The target is a transcriptional regulator from Paenochrobactrum with an XRE-family helix-turn-helix domain, and the sequence used here may be just one domain of the protein. The binder is a nanobody (VHH) of 121 residues.

Target sequence: MSSKSVLENIQNLVGHGVHIVQAVRQSLGYSIEELAVVCGLTSDEITLLENSDQVEPKKLARITSAAGFQPETIDKILVKAS

Starting binder: QVQLQESGGGLVQAGGSLRLSCAASGRTDGTLWTGWFRQAPGKEREFVAAIFVSDGDTNYADSVKGRFTISRDNAKNTVYLQMNSLKPEDTAVYYCAALVQEGDFLPQLYWGQGTQVTVSS

Predicted starting complex, target first:
């Protein structure tokens, strides 16, 4: 899957109200455990983040950069969905 | 494109200490984090600790907090895991892992070959 295709999937999911961390995970085709490994975080931390109304910007940046995206790219997605 | 080599494993009595090293070579410029996982016989590989290059922050599994410390020597491209107060349940093969982004590609996860840590009671 290309990085462009992953980004489009994230945009679609967030635009339909899916949480940003869940949208990243689902667009990569990862389980919670697989995203945790790629991010250098625990599965419990990923679960907590997906259930949080607001994701700490530092942790969001870790998840998005580990998926290969720049912070401003993700910021644009969040702005569009609001 | 990135080679990771662990060292420092061995046999130690419960309550003892070991320091693991992970030396990285190759195209390491895009490293996002380096860390450690472990796998005991018959169990799935589990996260132990990571250190993030951007801010130097660390993350630990609950089972090792307060006993293990991860650190990085940027000049040597080496990450260390100081393991104190070792328990028999820490017995596992310890794997170094690094997430590296090269250019505009998706980041890739690299693994070392592993080093055995055995904690005797």
């Amino acid at each position: 899957m290309s990085s462009k295709s992953v980004l489009e999937n994230i945009q679609n999911l967030v635009g339909h109200g899916v949480h940003i961390v869940q949208a990243v995970r689902q667009s990569l085709g990862y389980s919670i455990e697989e995203l945790a490994v790629v991010c250098g975080l625990t599965s419990d931390e990923i679960t907590l983040l997906e259930n949080s109304d607001q994701v700490e910007p530092k942790k969001l940046a870790r998840i998005t950069s580990a998926a290969g995206f720049q912070p401003e790219t993700i910021d644009k997605i969040l702005v569009k969905a609001s | 494109q990135v080679q990771l080599q662990e060292s420092g494993g061995g046999l130690v009595q419960a309550g003892g200490s070991l320091r693991l090293s992970c030396a990285a070579s190759g195209r390491t410029d895009g490293t996002l984090w380096t860390g450690w996982f472990r796998q005991a016989p018959g169990k799935e590989r589990e996260f132990v600790a990571a250190i993030f290059v951007s801010d130097g922050d660390t993350n630990y599994a609950d089972s090792v907090k307060g006993r293990f410390t991860i650190s990085r020597d940027n000049a040597k491209n080496t990450v260390y895991l100081q393991m104190n107060s070792l328990k028999p349940e820490d017995t596992a093969v310890y794997y170094c892992a690094a997430l590296v982004q090269e250019g505009d590609f998706l980041p890739q996860l690299y693994w070392g070959q592993g080093t055995q840590v055995t904690v005797s009671s």

The site centers on target residues Val37 to Thr42 and Lys58 to Gly68, each a stretch of helix running into a loop, with the target's N-terminus nearby. It offers small hydrophobic side chains, exposed backbone and a basic patch around Lys58 and Arg62. Residues are numbered sequentially along each chain, not by an antibody scheme.

All structures and effects on binding described here are computed, and none is measured. Each design makes one substitution in the template, meaning the best binder so far, and is compared with it.

## Design 1: Asp57 to Asn

Changing Asp57 to Asn in CDR2 is predicted to strongly disfavor complex formation. In the template, Asp57 lies against the target's Lys58 and Arg62 and forms salt bridges with them, whereas the variant cannot be placed on the target with confidence. Asn has nearly the same shape but no charge, which suggests that the negative charge is what suits this basic patch. Asp57 stays.

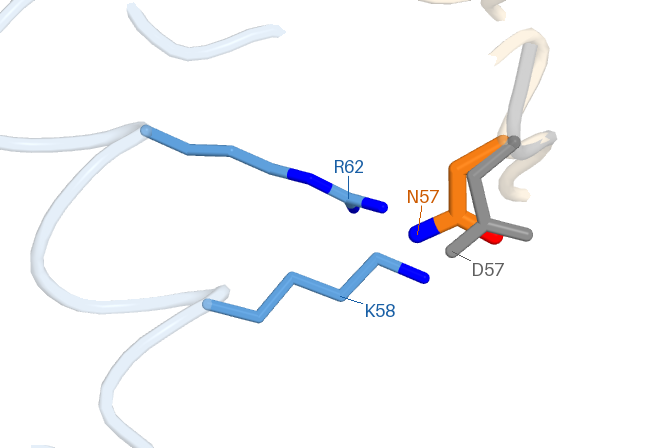
Asp57 to Asn beside target Lys58 and Arg62, with the variant laid onto the earlier design's pose, the old side chain gray, the new one orange and target residues blue. The close-ups each come from a single predicted structure, whose polar contacts are dashed; the description keeps to bonds found in a majority of the models.

## Design 2: Pro107 to Asp

Of the template and the Pro107 to Asp variant, the better predicted binder is the template, by a wide margin. This CDR3 proline rests on target Ala66, Ala67 and Gly68, at the end of a helix. Asp yields no reliable complex. It removes the ring that restrains the loop and brings a charge to a small nonpolar surface, and either change could be responsible.

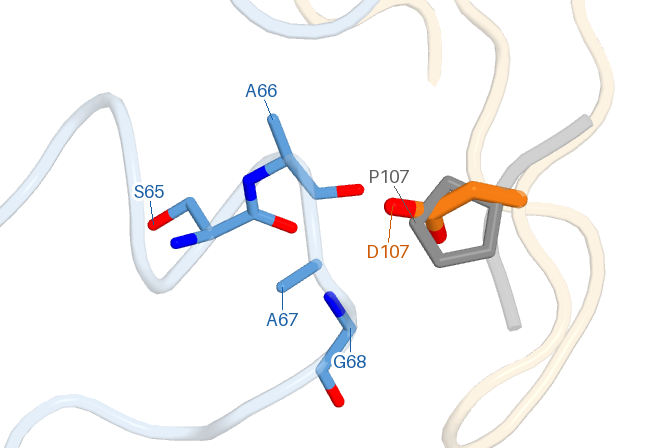
Pro107 to Asp, with target Ser65, Ala66, Ala67 and Gly68.

## Design 3: Leu109 to Tyr

Applied to the template, Leu109 to Tyr in CDR3 is computed to disfavor binding heavily. Leu109 only grazes target Val37, yet with Tyr the binding mode becomes uncertain. So slight a contact does not explain the loss, though the larger ring may lack room or disturb the loop. The substitution is dropped.

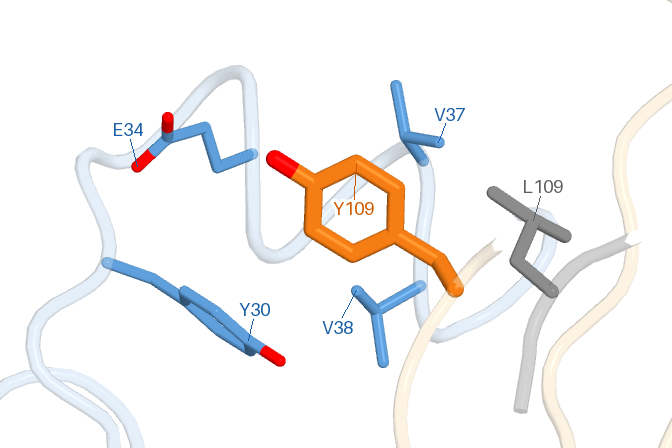
Leu109 to Tyr, with target Tyr30, Glu34, Val37 and Val38.

## Design 4: Leu32 to Arg

If the binder's Leu32 becomes Arg, the complex is expected to form less readily. This CDR1 leucine brushes target Ser65 and Ala66, and Arg keeps only a faint contact with Ser65. Elsewhere, binder Asp55 loses its salt bridge to target Lys58, and binder Asp57 stops packing on target Arg62. A flexible, positively charged side chain may be a poor match so near the basic patch. Leu32 is kept.

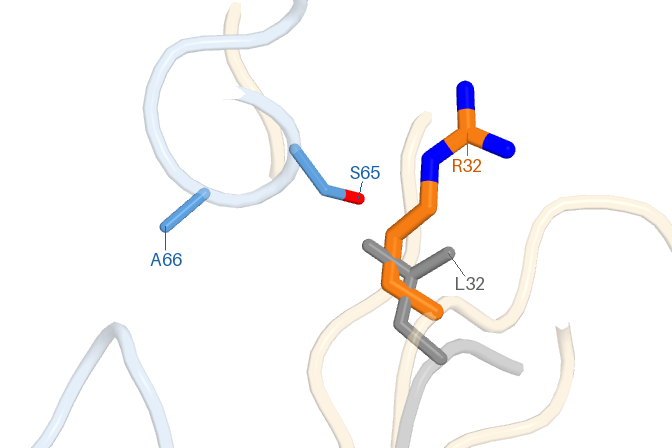
Leu32 to Arg, with target Ser65 and Ala66.

## Design 5: Leu106 to Ile

Changing Leu106 to Ile in CDR3 is predicted to favor complex formation. Leu makes only glancing contact with target Met1, Ser3 and Ala67. Ile settles against Met1, Val6 and Leu28, and its backbone hydrogen-bonds to that of Met1. The neighboring binder residues Asp104 and Phe105 also gain backbone hydrogen bonds to target Ser3. Branching at the beta carbon tends to favor an extended backbone, which may help the loop line up with the target's N-terminus.

CDR2 gives up some contact: Phe52 no longer packs on target Gly40, nor Asp57 on target Arg62, and the salt bridge from Asp55 to target Lys58 disappears. The variant nevertheless becomes the template.

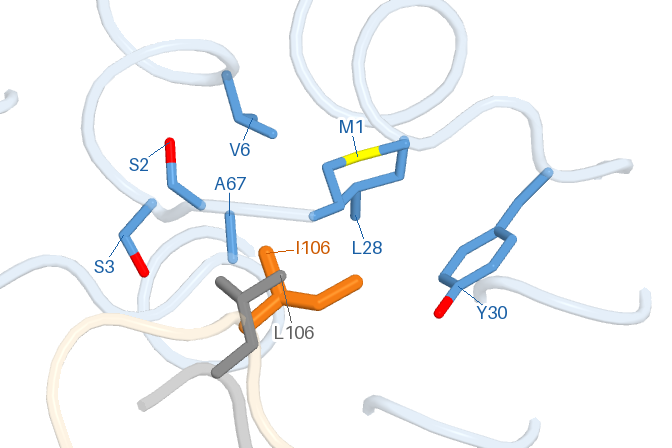
Leu106 to Ile, with target residues including Met1, Ser3, Val6, Leu28 and Ala67.

## Design 6: Pro107 to Glu

Between the new template and its Pro107 to Glu variant, the template is by far the better binder in the prediction. Proline still covers target Ala66 through Gly68, while Glu leaves the binder without a well-defined position. Glu reaches farther than Asp but fares similarly, so a longer acidic side chain does not appear to make up for the missing ring.

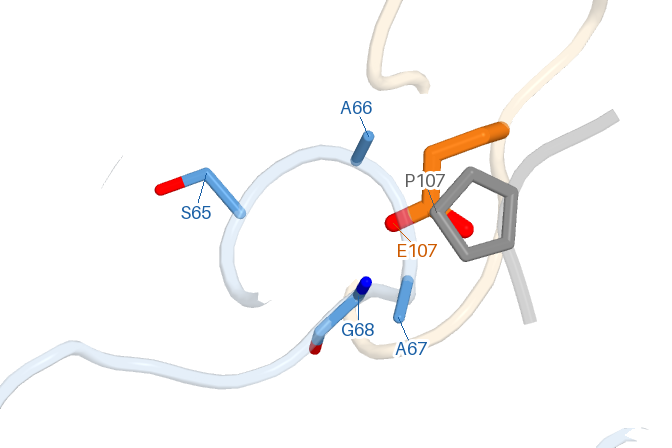
Pro107 to Glu, with target Ser65, Ala66, Ala67 and Gly68.

## Design 7: Pro107 to Ile

In the template, Pro107 to Ile greatly disfavors predicted binding. Ile is nonpolar, like the target's Ala66 and Ala67 against which proline sits, but it too gives no dependable complex. Charge alone therefore cannot account for the results at this position. Proline's compact shape or its hold on the backbone is a likelier explanation.

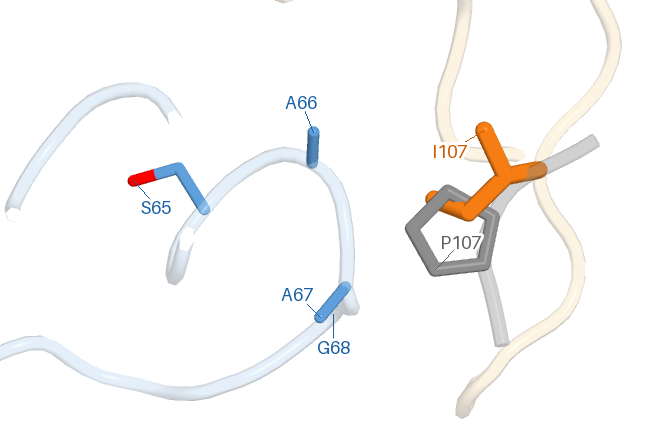
Pro107 to Ile, with target Ser65, Ala66, Ala67 and Gly68.

## Design 8: Gln101 to Tyr

If the binder undergoes Gln101 to Tyr in CDR3, its complex with the target is expected to form much less readily. Gln101 lightly touches target Ser3 and Gly68, and the Tyr variant has no trustworthy placement. The contacts say little about why, although a rigid ring may fit poorly where a slender, polar side chain sits. Gln101 stays.

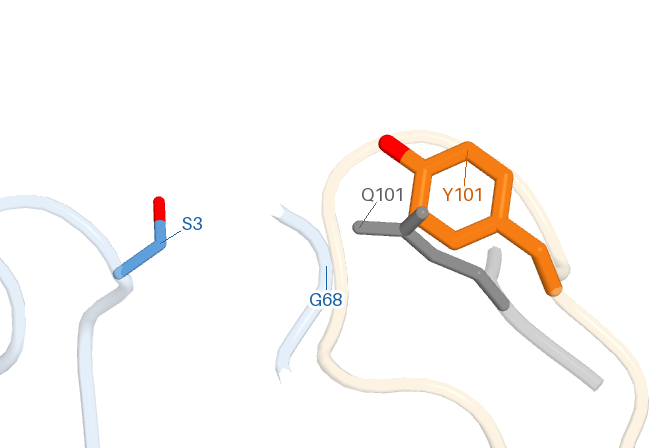
Gln101 to Tyr, with target Ser3 and Gly68.

## Design 9: Gln101 to Leu

Changing Gln101 to Leu is computed to strongly disfavor complex formation. Again, marginal contacts with target Ser3 and Gly68 give way to an uncertain complex. Leu is close to Gln in size, so bulk is unlikely to be the whole problem. Both replacements remove the amide, which may suit these polar surroundings or help organize CDR3. The template is unchanged.

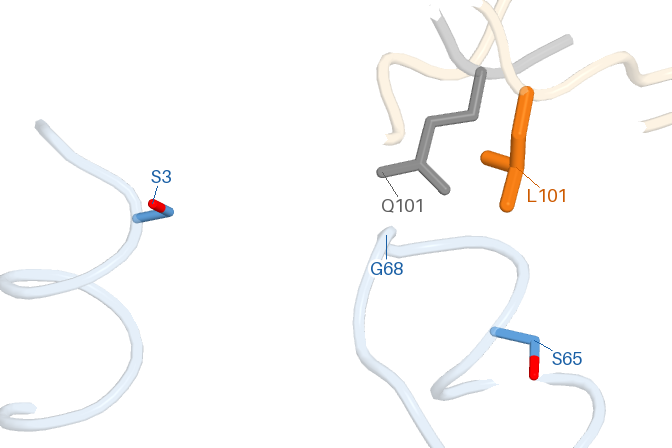
Gln101 to Leu, with target Ser3, Ser65 and Gly68.

## Design 10: Phe52 to Gln

Of the template and the Phe52 to Gln variant, neither is predicted to be clearly the better binder. In CDR2, the Phe ring lies against target Arg62, whereas Gln just reaches target Ser65. An aromatic ring can pair well with arginine, but this pairing seems to contribute little. With no gain from the substitution, Phe52 is retained.

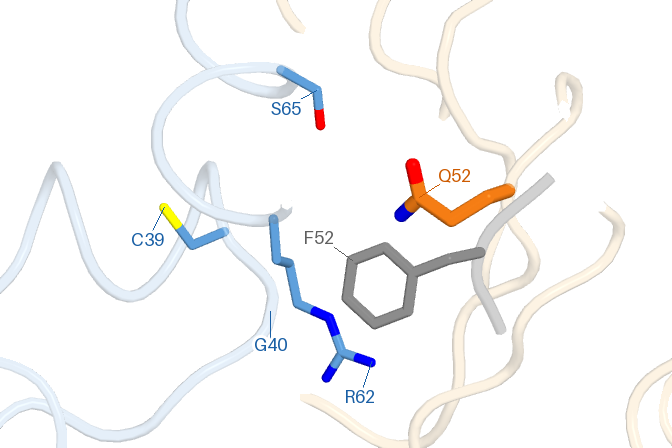
Phe52 to Gln, with target Cys39, Gly40, Arg62 and Ser65.

## Design 11: Pro107 to Val

Applied to the template, Pro107 to Val is predicted to disfavor binding sharply. Val is nonpolar and about the size of proline, yet no credible arrangement replaces proline's fit on target Ala66, Ala67 and Gly68. Taken with Asp, Glu and Ile, this points to the ring itself, which probably both shapes CDR3 and presents a snug surface to the end of the helix. Pro107 remains.

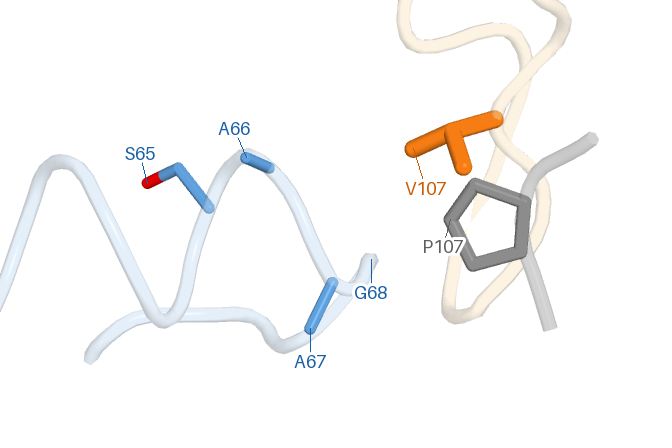
Pro107 to Val, with target Ser65, Ala66, Ala67 and Gly68.

## Design 12: Leu99 to Pro

With Leu99 changed to Pro at the base of CDR3, the modelled complex forms less readily. Leu packs against target Val38 and Ala66, while the shorter Pro hardly reaches Val38. Binder Phe52 gains contact with target Cys39 and Gly40, and binder Gln101 hydrogen-bonds to the backbone of target Gly68, but these gains apparently do not offset the lost hydrophobic packing. Proline may also strain the backbone here. Leu99 is kept.

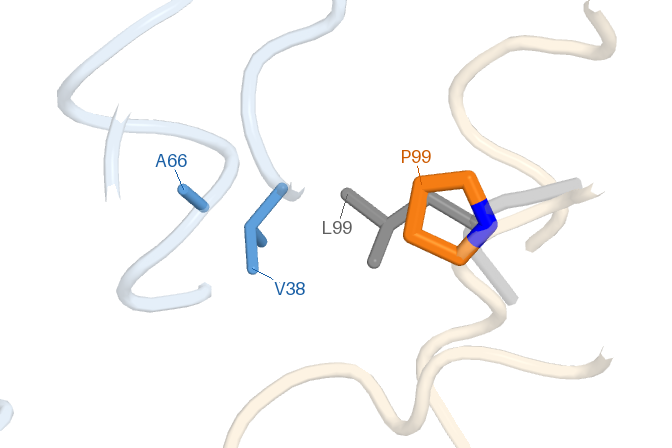
Leu99 to Pro, with target Val38 and Ala66.

## Design 13: Ile106 to Val

Changing Ile106 to Val is expected to leave complex formation about the same. Val preserves both the backbone hydrogen bond to target Met1 and the packing against Met1, Val6 and Leu28. Val and Ile are beta-branched and Leu is not, which supports the idea that branching matters more here than length. The template keeps Ile106.

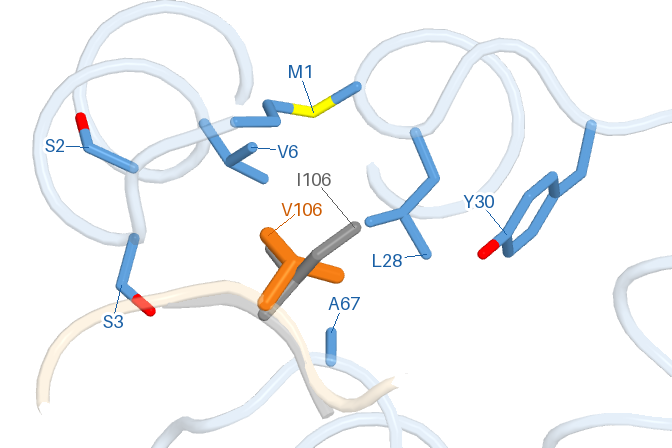
Ile106 to Val, with target residues including Met1, Val6 and Leu28.

## Design 14: Phe52 to Trp

Comparing the template with the Phe52 to Trp variant, the prediction finds little to choose between them as binders. Trp maintains the packing on target Arg62 and extends it to Ser65. Since Gln, Phe and Trp all fare alike, the position appears tolerant, and more contact there brings no clear benefit. Phe52 stays.

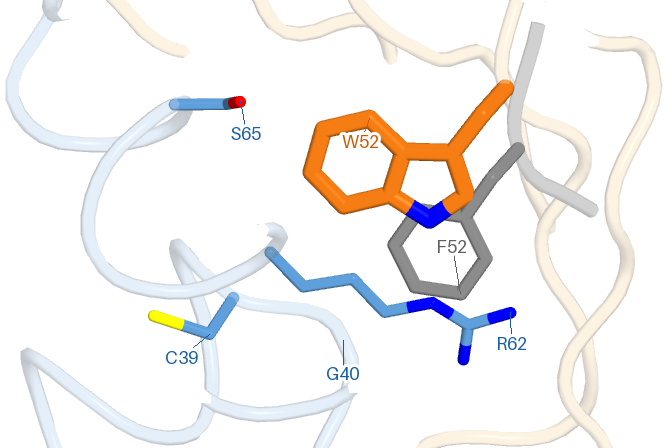
Phe52 to Trp, with target Cys39, Gly40, Arg62 and Ser65.

## Design 15: Asp104 to Gly

In the template, Asp104 to Gly in CDR3 is computed to be roughly neutral for binding. Gly loses some of the hydrogen bonding to target Ser3 but keeps the backbone-to-backbone link with it. That link needs no side chain, which may be why the acid is dispensable. The substitution is not carried forward.

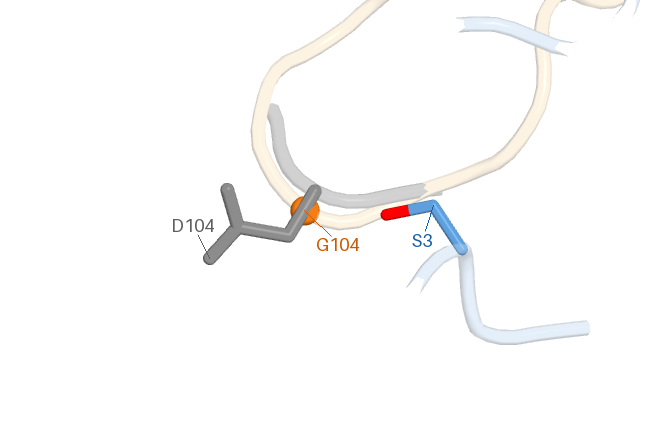
Asp104 to Gly, with target Ser3.

## Design 16: Asn59 to Asp

If the binder undergoes Asn59 to Asp in CDR2, the complex is predicted to form less readily. Asn hydrogen-bonds to the backbone of target Gly40. Asp loses that bond and only skims target Lys58 and Arg62, forming no salt bridge. Binder Thr58 gains a backbone hydrogen bond to target Lys58, while binder Phe105 loses its own to target Ser3. A carboxylate cannot donate a hydrogen bond as an amide can, which plausibly costs more than the added charge returns. Asn59 is retained.

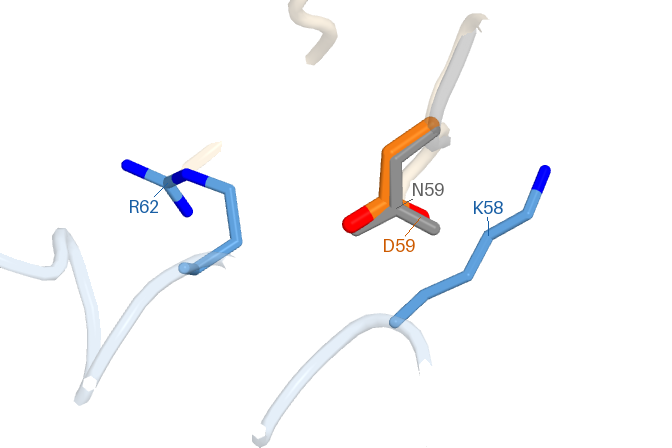
Asn59 to Asp beside target Lys58 and Arg62, with the old binder laid onto the new pose.

## Design 17: Leu32 to Tyr

Changing Leu32 to Tyr in CDR1 is predicted to strongly favor complex formation. Where Leu only brushes target Ser65, Tyr packs against it, although binder Asp57 loses its salt bridge to target Lys58. A broad, uncharged ring may cover this part of the helix better than either Leu or Arg, but the change in contacts is modest for so large an effect. This variant becomes the template.

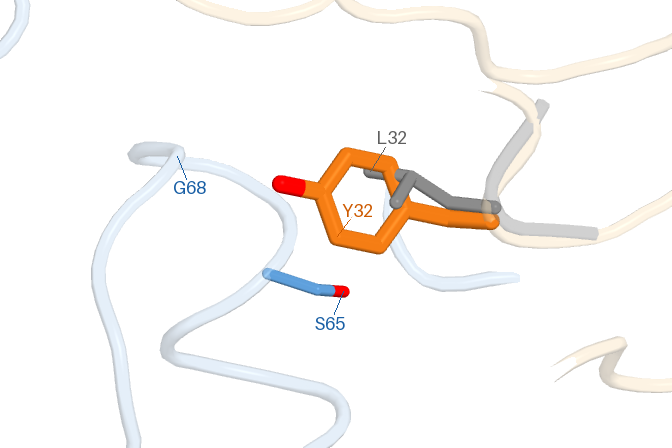
Leu32 to Tyr, with target Ser65 and Gly68.

## Design 18: Ala50 to Ser

Of the template and the Ala50 to Ser variant, the better predicted binder is the variant. In CDR2, Ala hardly meets target Gly40. Ser packs on it and hydrogen-bonds both to its backbone and to target Arg62, so a small hydroxyl seems well matched to these polar groups. Binder Asn59 gives up its own bond to Gly40.

Other binder residues also gain contacts. Tyr32 packs on target Gly68, Trp33 hydrogen-bonds to the backbone of target Cys39, and Phe47 packs on target Leu41. Ser50 is carried forward.

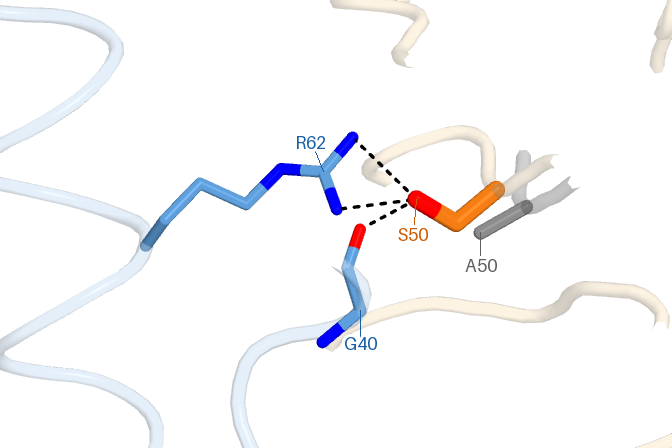
Ala50 to Ser, with target Gly40 and Arg62.

## The resulting binder

The best design overall combines Leu106 to Ile, Leu32 to Tyr and Ala50 to Ser. It is predicted to bind far better than the starting binder, and its interface is modelled with confidence.

Final binder: QVQLQESGGGLVQAGGSLRLSCAASGRTDGTYWTGWFRQAPGKEREFVASIFVSDGDTNYADSVKGRFTISRDNAKNTVYLQMNSLKPEDTAVYYCAALVQEGDFIPQLYWGQGTQVTVSS

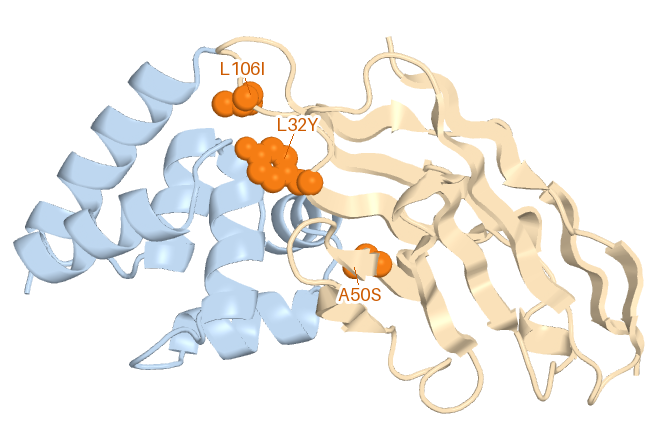
The whole final complex, with the target pale blue, the binder pale orange and the side chains that differ from the start as orange spheres.

## What the target wants

Along the target's Val37 to Thr42 stretch, the predictions favor hydrophobic packing together with hydrogen bonds to exposed backbone. Binder Trp33, Phe37 and Phe47 lie here, though their importance is untested. Leu99 and Leu109 cover the target's valines, and a small hydroxyl at binder position 50 links target Gly40 and Arg62.

At the basic patch, the predictions favor an acid at binder position 57, which in the final complex pairs with target Lys59 and Arg62, and a neutral amide at binder position 59. Around target Ser65 to Gly68, they favor tyrosine at binder position 32, glutamine at 101 and proline at 107. By the target's N-terminus, they favor a beta-branched hydrophobic residue, Ile or Val, at binder position 106. Binder positions 52 and 104 appear more forgiving.

The predictions argue against replacing the binder's Pro107, neutralizing Asp57 or swapping Gln101 for a hydrophobic or aromatic residue. They also disfavor Arg at binder position 32, Asp at 59, Pro at 99 and Tyr at 109.